The target is a VapC45 PIN-like domain-containing protein.

Target sequence: MKAQIDENLPPALARAIDAIAGTDEHEVFHVREFVMPGTTDLELFDAATQRGIRVHVTQDHHHRKPAEREAIARLGLTVFVLAKGWSTFNHYERAARLLEWWPKMMQQAELVQPGAMFRVPHARASGGRLTQIKVSR

Starting antibody Fv, with VH and VL each numbered sequentially: VH: QVQLQQWGAGLLKPSETLSLTCAVYGGFSRLYYWSWIRQPPGKGLEWIGEISPDGSTNYNPSLKSRVTMSVDTSKNQFSLKVSSVTAADTAVYFCARQAEGLKNLDVWGKGTTVTVSS VL: QSVLTQPPSASGTPGQRVSISCSGSSSNIGSSDVWWYQQLPGTAPKLLIFNDDFRPSGVPDRFSGSKSGTSASLAISGLRSEDEADYYCAAYDKSLKAAVFGTGTKVTVL

Every structure and outcome here is a computed prediction, untested by experiment.

## Mutant 1

Q: Can VH Ala99 to Met be regarded as beneficial for engaging the target?

A: Yes, it is predicted to be beneficial. In CDR-H3, alanine reaches only target Gln107, whereas methionine also lies against Glu110 and Leu111, probably covering that helix better. Although VH Asp106 leaves target Leu111 and sits near the like-charged Glu110, this mutant becomes the current lead.

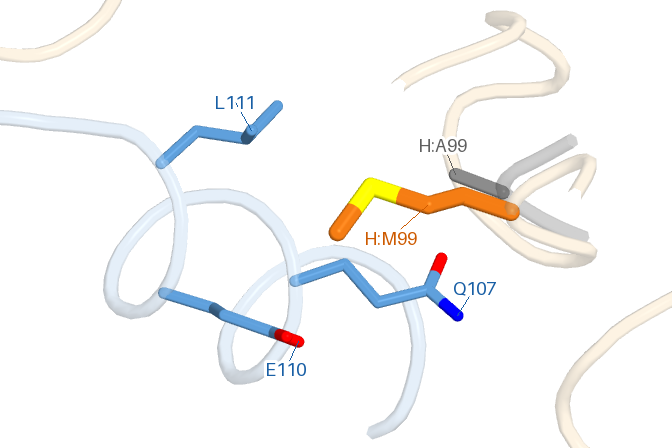
VH Ala99 to Met, with the old side chain gray, the new one orange, and target Gln107, Glu110 and Leu111 blue. These views use one predicted model apiece and draw its polar contacts as dashes; the discussion ignores those that don't recur across predictions.

## Mutant 2

Q: How would VH Glu100 to Ser with VL Asp33 to Glu change the interaction?

A: It would greatly weaken it, by prediction. In the current lead, VH Glu100 only grazes target Pro103 and Gln107, and VL Asp33 grazes target Arg129. The mutant cannot be placed reliably, and these faint contacts do not explain why.

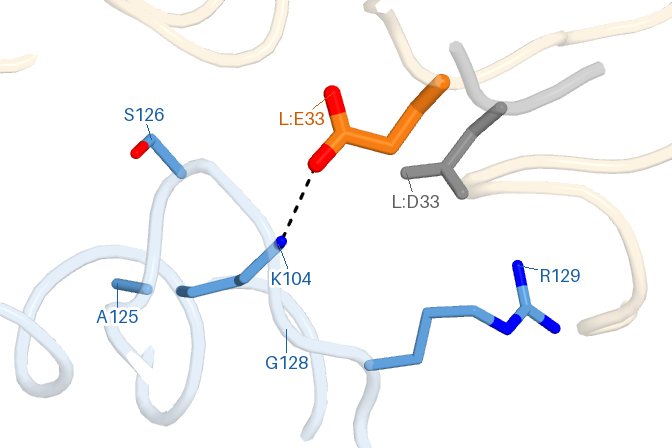
VL Asp33 to Glu, with target Lys104 and Arg129.

## Mutant 3

Q: Would VL Phe50 to Val with VL Asp53 to Thr be a step backward?

A: Yes, predicted binding worsens sharply, and no dependable complex emerges. Framework VL Phe50 rests on target Gln108, Leu111 and Val112, while VL Asp53 in CDR-L2 forms a salt bridge with target Arg129. Losing either the ring or the charge could be responsible.

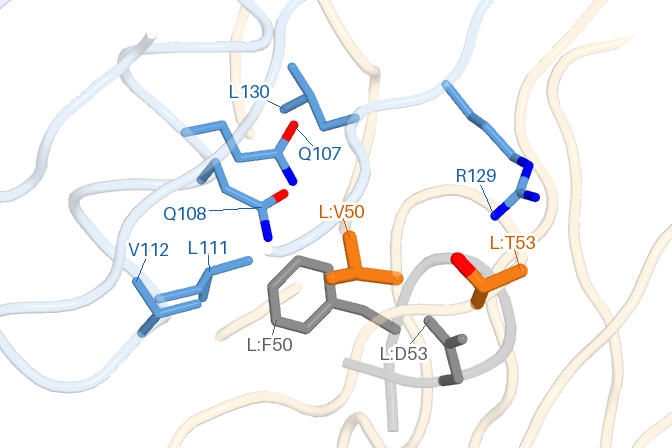
VL Phe50 to Val and Asp53 to Thr, with target Gln108, Leu111, Val112 and Arg129.

## Mutant 4

Q: Is VL Asp53 to Glu with VL Arg55 to Trp harmful or helpful to the complex?

A: Harmful, as modelled. VL Glu53 keeps the salt bridge to target Arg129. VL Arg55 skims target Val112, and tryptophan merely skims Leu111 and Val112. Such similar contacts leave the decline unexplained.

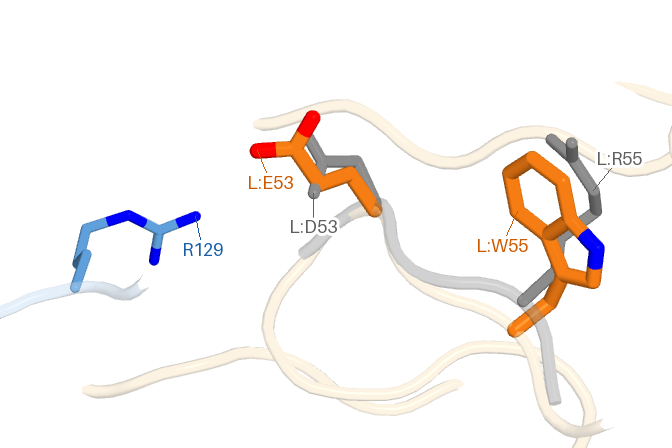
VL Asp53 to Glu and Arg55 to Trp, with target Arg129.

## Mutant 5

Q: Can VH Glu100 to His with VL Asp52 to Arg be considered beneficial?

A: No, it is predicted to be highly detrimental, leaving the binding mode uncertain. VL Asp52 forms a salt bridge with target Arg129, so an arginine here may repel that partner. VH Glu100 has little target contact, but its replacement may also contribute.

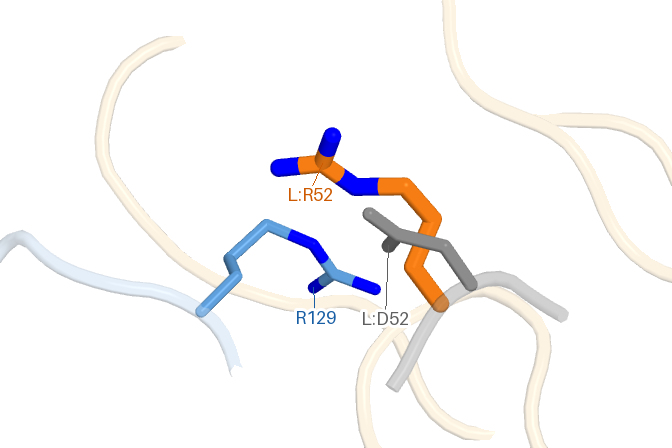
VL Asp52 to Arg, with target Arg129.

## Mutant 6

Q: How would VH Asn104 to Arg with VL Phe50 to Leu affect the interaction?

A: It is expected to weaken it severely, with no convincing placement on the target. Leucine may not replace the broad ring of VL Phe50 against target Gln108, Leu111 and Val112. Alternatively, a long, charged arginine may fit poorly where VH Asn104 just brushes target Leu111.

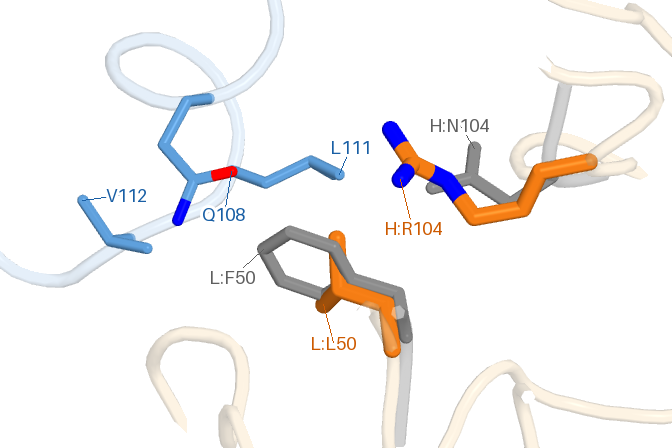
VL Phe50 to Leu and VH Asn104 to Arg, overlaid on the earlier pose with target Gln108, Leu111 and Val112.

## Mutant 7

Q: Would VH Gly101 to Ala with VL Asn51 to Asp be a step backward?

A: No, a predicted step forward, and both mutations join the current lead. VH Ala101 keeps the backbone hydrogen bond to target Gln107 and adds packing against Pro103 and Lys104. VL Asp51 keeps a backbone hydrogen bond to target Arg129 while bringing a complementary charge nearby. Either could supply the gain.

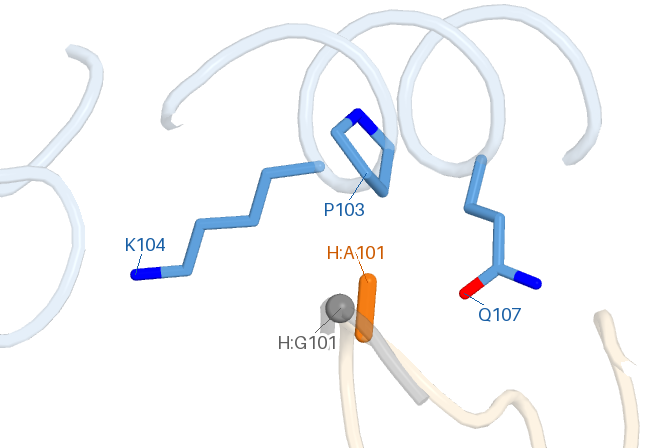
VH Gly101 to Ala, with target Pro103, Lys104 and Gln107.

## Mutant 8

Q: Is VH Leu31 to Ile with VL Phe54 to Tyr harmful or helpful?

A: Very harmful in the prediction, which yields no trustworthy arrangement. VH Leu31 in CDR-H1 touches target Asp24 and makes a backbone hydrogen bond to Gln107. VL Phe54 nestles against target Gln108, Phe118 and Leu130. Isoleucine's branching near the backbone could disturb its loop, or tyrosine's hydroxyl could suit the largely nonpolar patch badly.

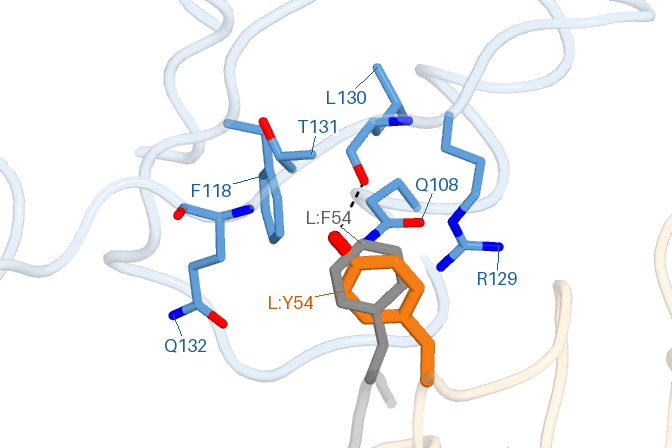
VL Phe54 to Tyr, with target Gln108, Phe118 and Leu130.

## Mutant 9

Q: Can VH Arg30 to Asn with VL Phe54 to Val be regarded as beneficial?

A: No, it is computed to be detrimental. VH Arg30 makes a hydrogen bond to target Thr23 and a salt bridge to Asp24, and the shorter, neutral asparagine holds neither. VL Val54 retains target Phe118 but loses Gln108 and Leu130. A new salt bridge from VL Asp51 to target Arg129 apparently cannot compensate.

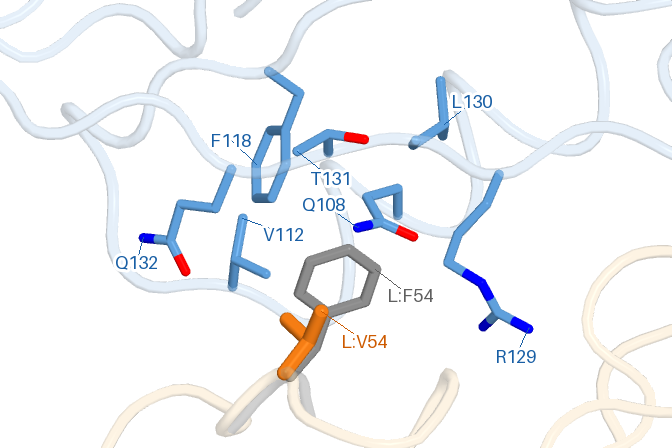
VL Phe54 to Val, with target Gln108, Phe118 and Leu130.

## Mutant 10

Q: How would VH Met99 to Ala change the interaction?

A: It would greatly weaken predicted binding. Packing across target Gln107, Glu110 and Leu111 shrinks to a glancing touch on Gln107, and VH Arg30 also lets go of target Thr23 and Asp24. This lone reversal supports the idea that methionine's reach helps seat VH.

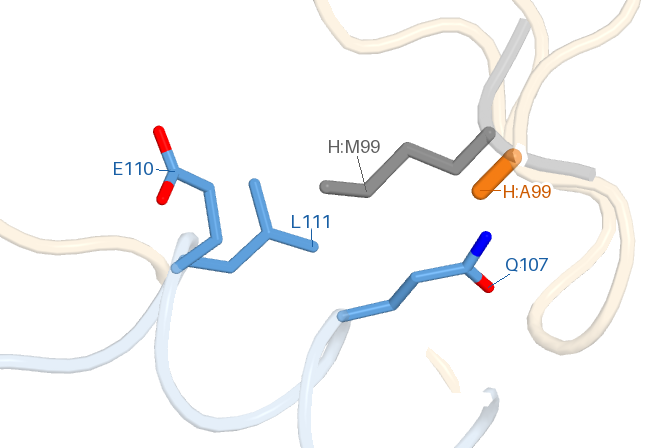
VH Met99 to Ala, with target Gln107, Glu110 and Leu111.

## Mutant 11

Q: Would VH Met99 to His with VH Asn104 to Trp be a step backward?

A: Yes, modelled binding worsens greatly, and the antibody's position becomes uncertain. Rigid, polar histidine probably cannot follow target Gln107, Glu110 and Leu111 as flexible methionine does. Tryptophan may also crowd the spot where VH Asn104 lightly meets target Leu111.

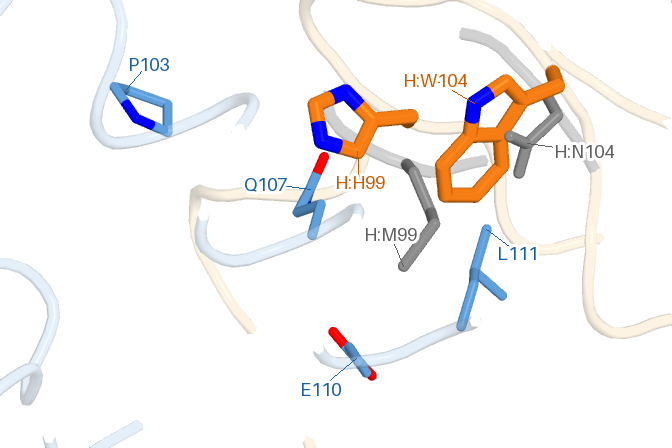
VH Met99 to His and Asn104 to Trp, overlaid on the earlier pose with target Gln107, Glu110 and Leu111.

## Mutant 12

Q: Is VH Leu102 to Phe harmful or helpful to the complex?

A: Very harmful, by prediction. Phenylalanine keeps this CDR-H3 position against target Lys104 and Gln107 and adds Gln108, but the backbone hydrogen bond to Gln107 disappears. VH Arg30 loses its hydrogen bond and salt bridge, and VL Leu47 leaves target Leu111. The ring seems to gain local contact at the expense of the wider fit.

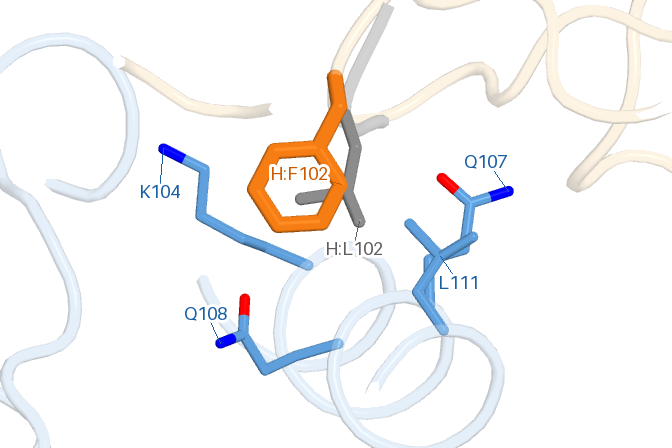
VH Leu102 to Phe, with target Lys104, Gln107 and Gln108.

## Mutant 13

Q: Can VH Tyr32 to Gly be considered beneficial?

A: No, it is expected to be detrimental. This CDR-H1 tyrosine leans on target Glu110 and hydrogen-bonds to it, while glycine makes no lasting contact. VH Arg30 also loses target Thr23 and Asp24, perhaps because glycine loosens the loop.

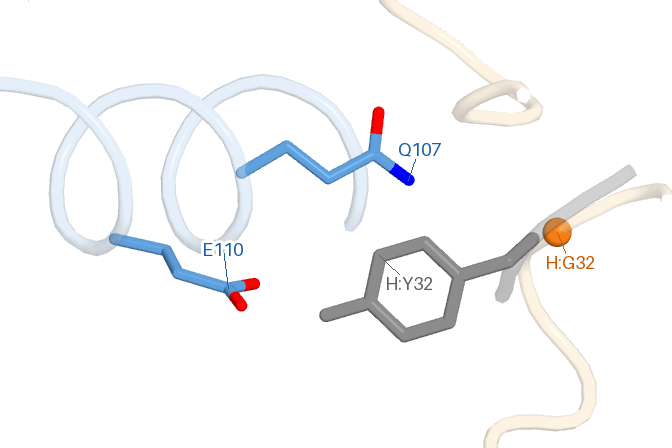
VH Tyr32 to Gly, with target Gln107 and Glu110.

## Mutant 14

Q: How would VL Asp52 to Gln with VL Asp53 to Glu change the interaction?

A: It would strengthen it, as modelled, and both mutations enter the current lead. At target Arg129, VL Gln52 replaces a salt bridge with a hydrogen bond, VL Glu53 keeps its salt bridge, and VL Asp51 loses its backbone hydrogen bond. These contacts do not explain the gain, though less repulsion among neighboring acids might. VL Glu53 also appears in mutant 4, hinting that tryptophan is the problem there, although the backgrounds differ.

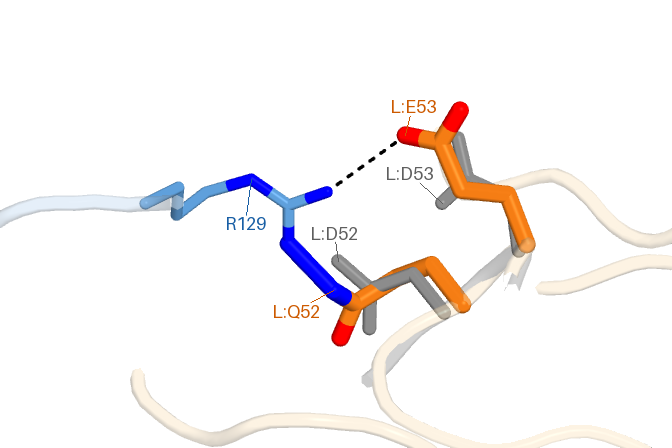
VL Asp52 to Gln and Asp53 to Glu, with target Arg129.

## Mutant 15

Q: Would VH Tyr32 to Leu with VH Arg97 to Ser be a step backward?

A: Yes, predicted binding worsens sharply, with no reliable complex. Target Glu110 takes a hydrogen bond from VH Tyr32 and a salt bridge from VH Arg97 in CDR-H3. Leucine lacks the hydroxyl and serine the charge, probably depriving that acid of both partners.

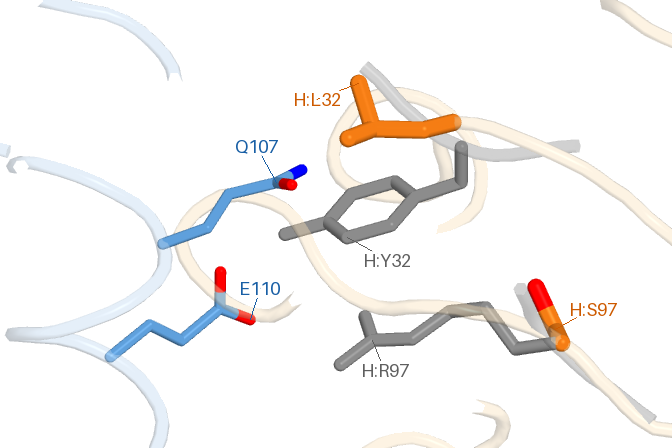
VH Tyr32 to Leu and Arg97 to Ser, overlaid on the earlier pose with target Gln107 and Glu110.

## What the target wants

Mutant 14 is the best design overall, predicted to be far better than the start. It carries VH Ala99 to Met and Gly101 to Ala, plus VL Asn51 to Asp, Asp52 to Gln and Asp53 to Glu.

Final sequence: VH: QVQLQQWGAGLLKPSETLSLTCAVYGGFSRLYYWSWIRQPPGKGLEWIGEISPDGSTNYNPSLKSRVTMSVDTSKNQFSLKVSSVTAADTAVYFCARQMEALKNLDVWGKGTTVTVSS VL: QSVLTQPPSASGTPGQRVSISCSGSSSNIGSSDVWWYQQLPGTAPKLLIFDQEFRPSGVPDRFSGSKSGTSASLAISGLRSEDEADYYCAAYDKSLKAAVFGTGTKVTVL

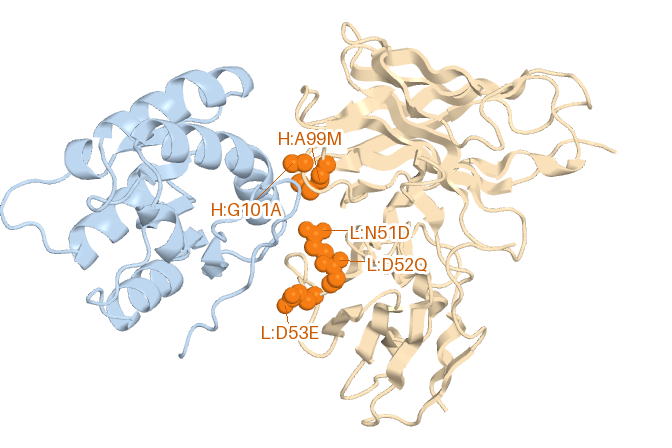
The final complex, with the target pale blue, the binder pale orange and the mutated side chains as orange spheres.

The predictions favor a close fit along the target helix from Pro103 to Leu111. That means a long, flexible, nonpolar side chain at VH 99, with a small VH Ala101 and an aliphatic VH Leu102 preserving backbone hydrogen bonds to target Gln107. Phenylalanines at VL 50 and 54 cover target Leu111, Val112, Phe118 and Leu130.

Around this core they favor complementary polar partners: VH Arg30 for target Asp24, VH Tyr32 and Arg97 for target Glu110, and a mix of acidic and neutral polar residues at VL 33 and 51 to 53 for target Arg129.

Single mutations argue against shrinking VH Met99 or Tyr32 and against phenylalanine at VH 102. Paired mutations argue, less conclusively, against replacing either VL phenylalanine or VH Glu100, enlarging VH Asn104, or placing a positive charge beside target Arg129.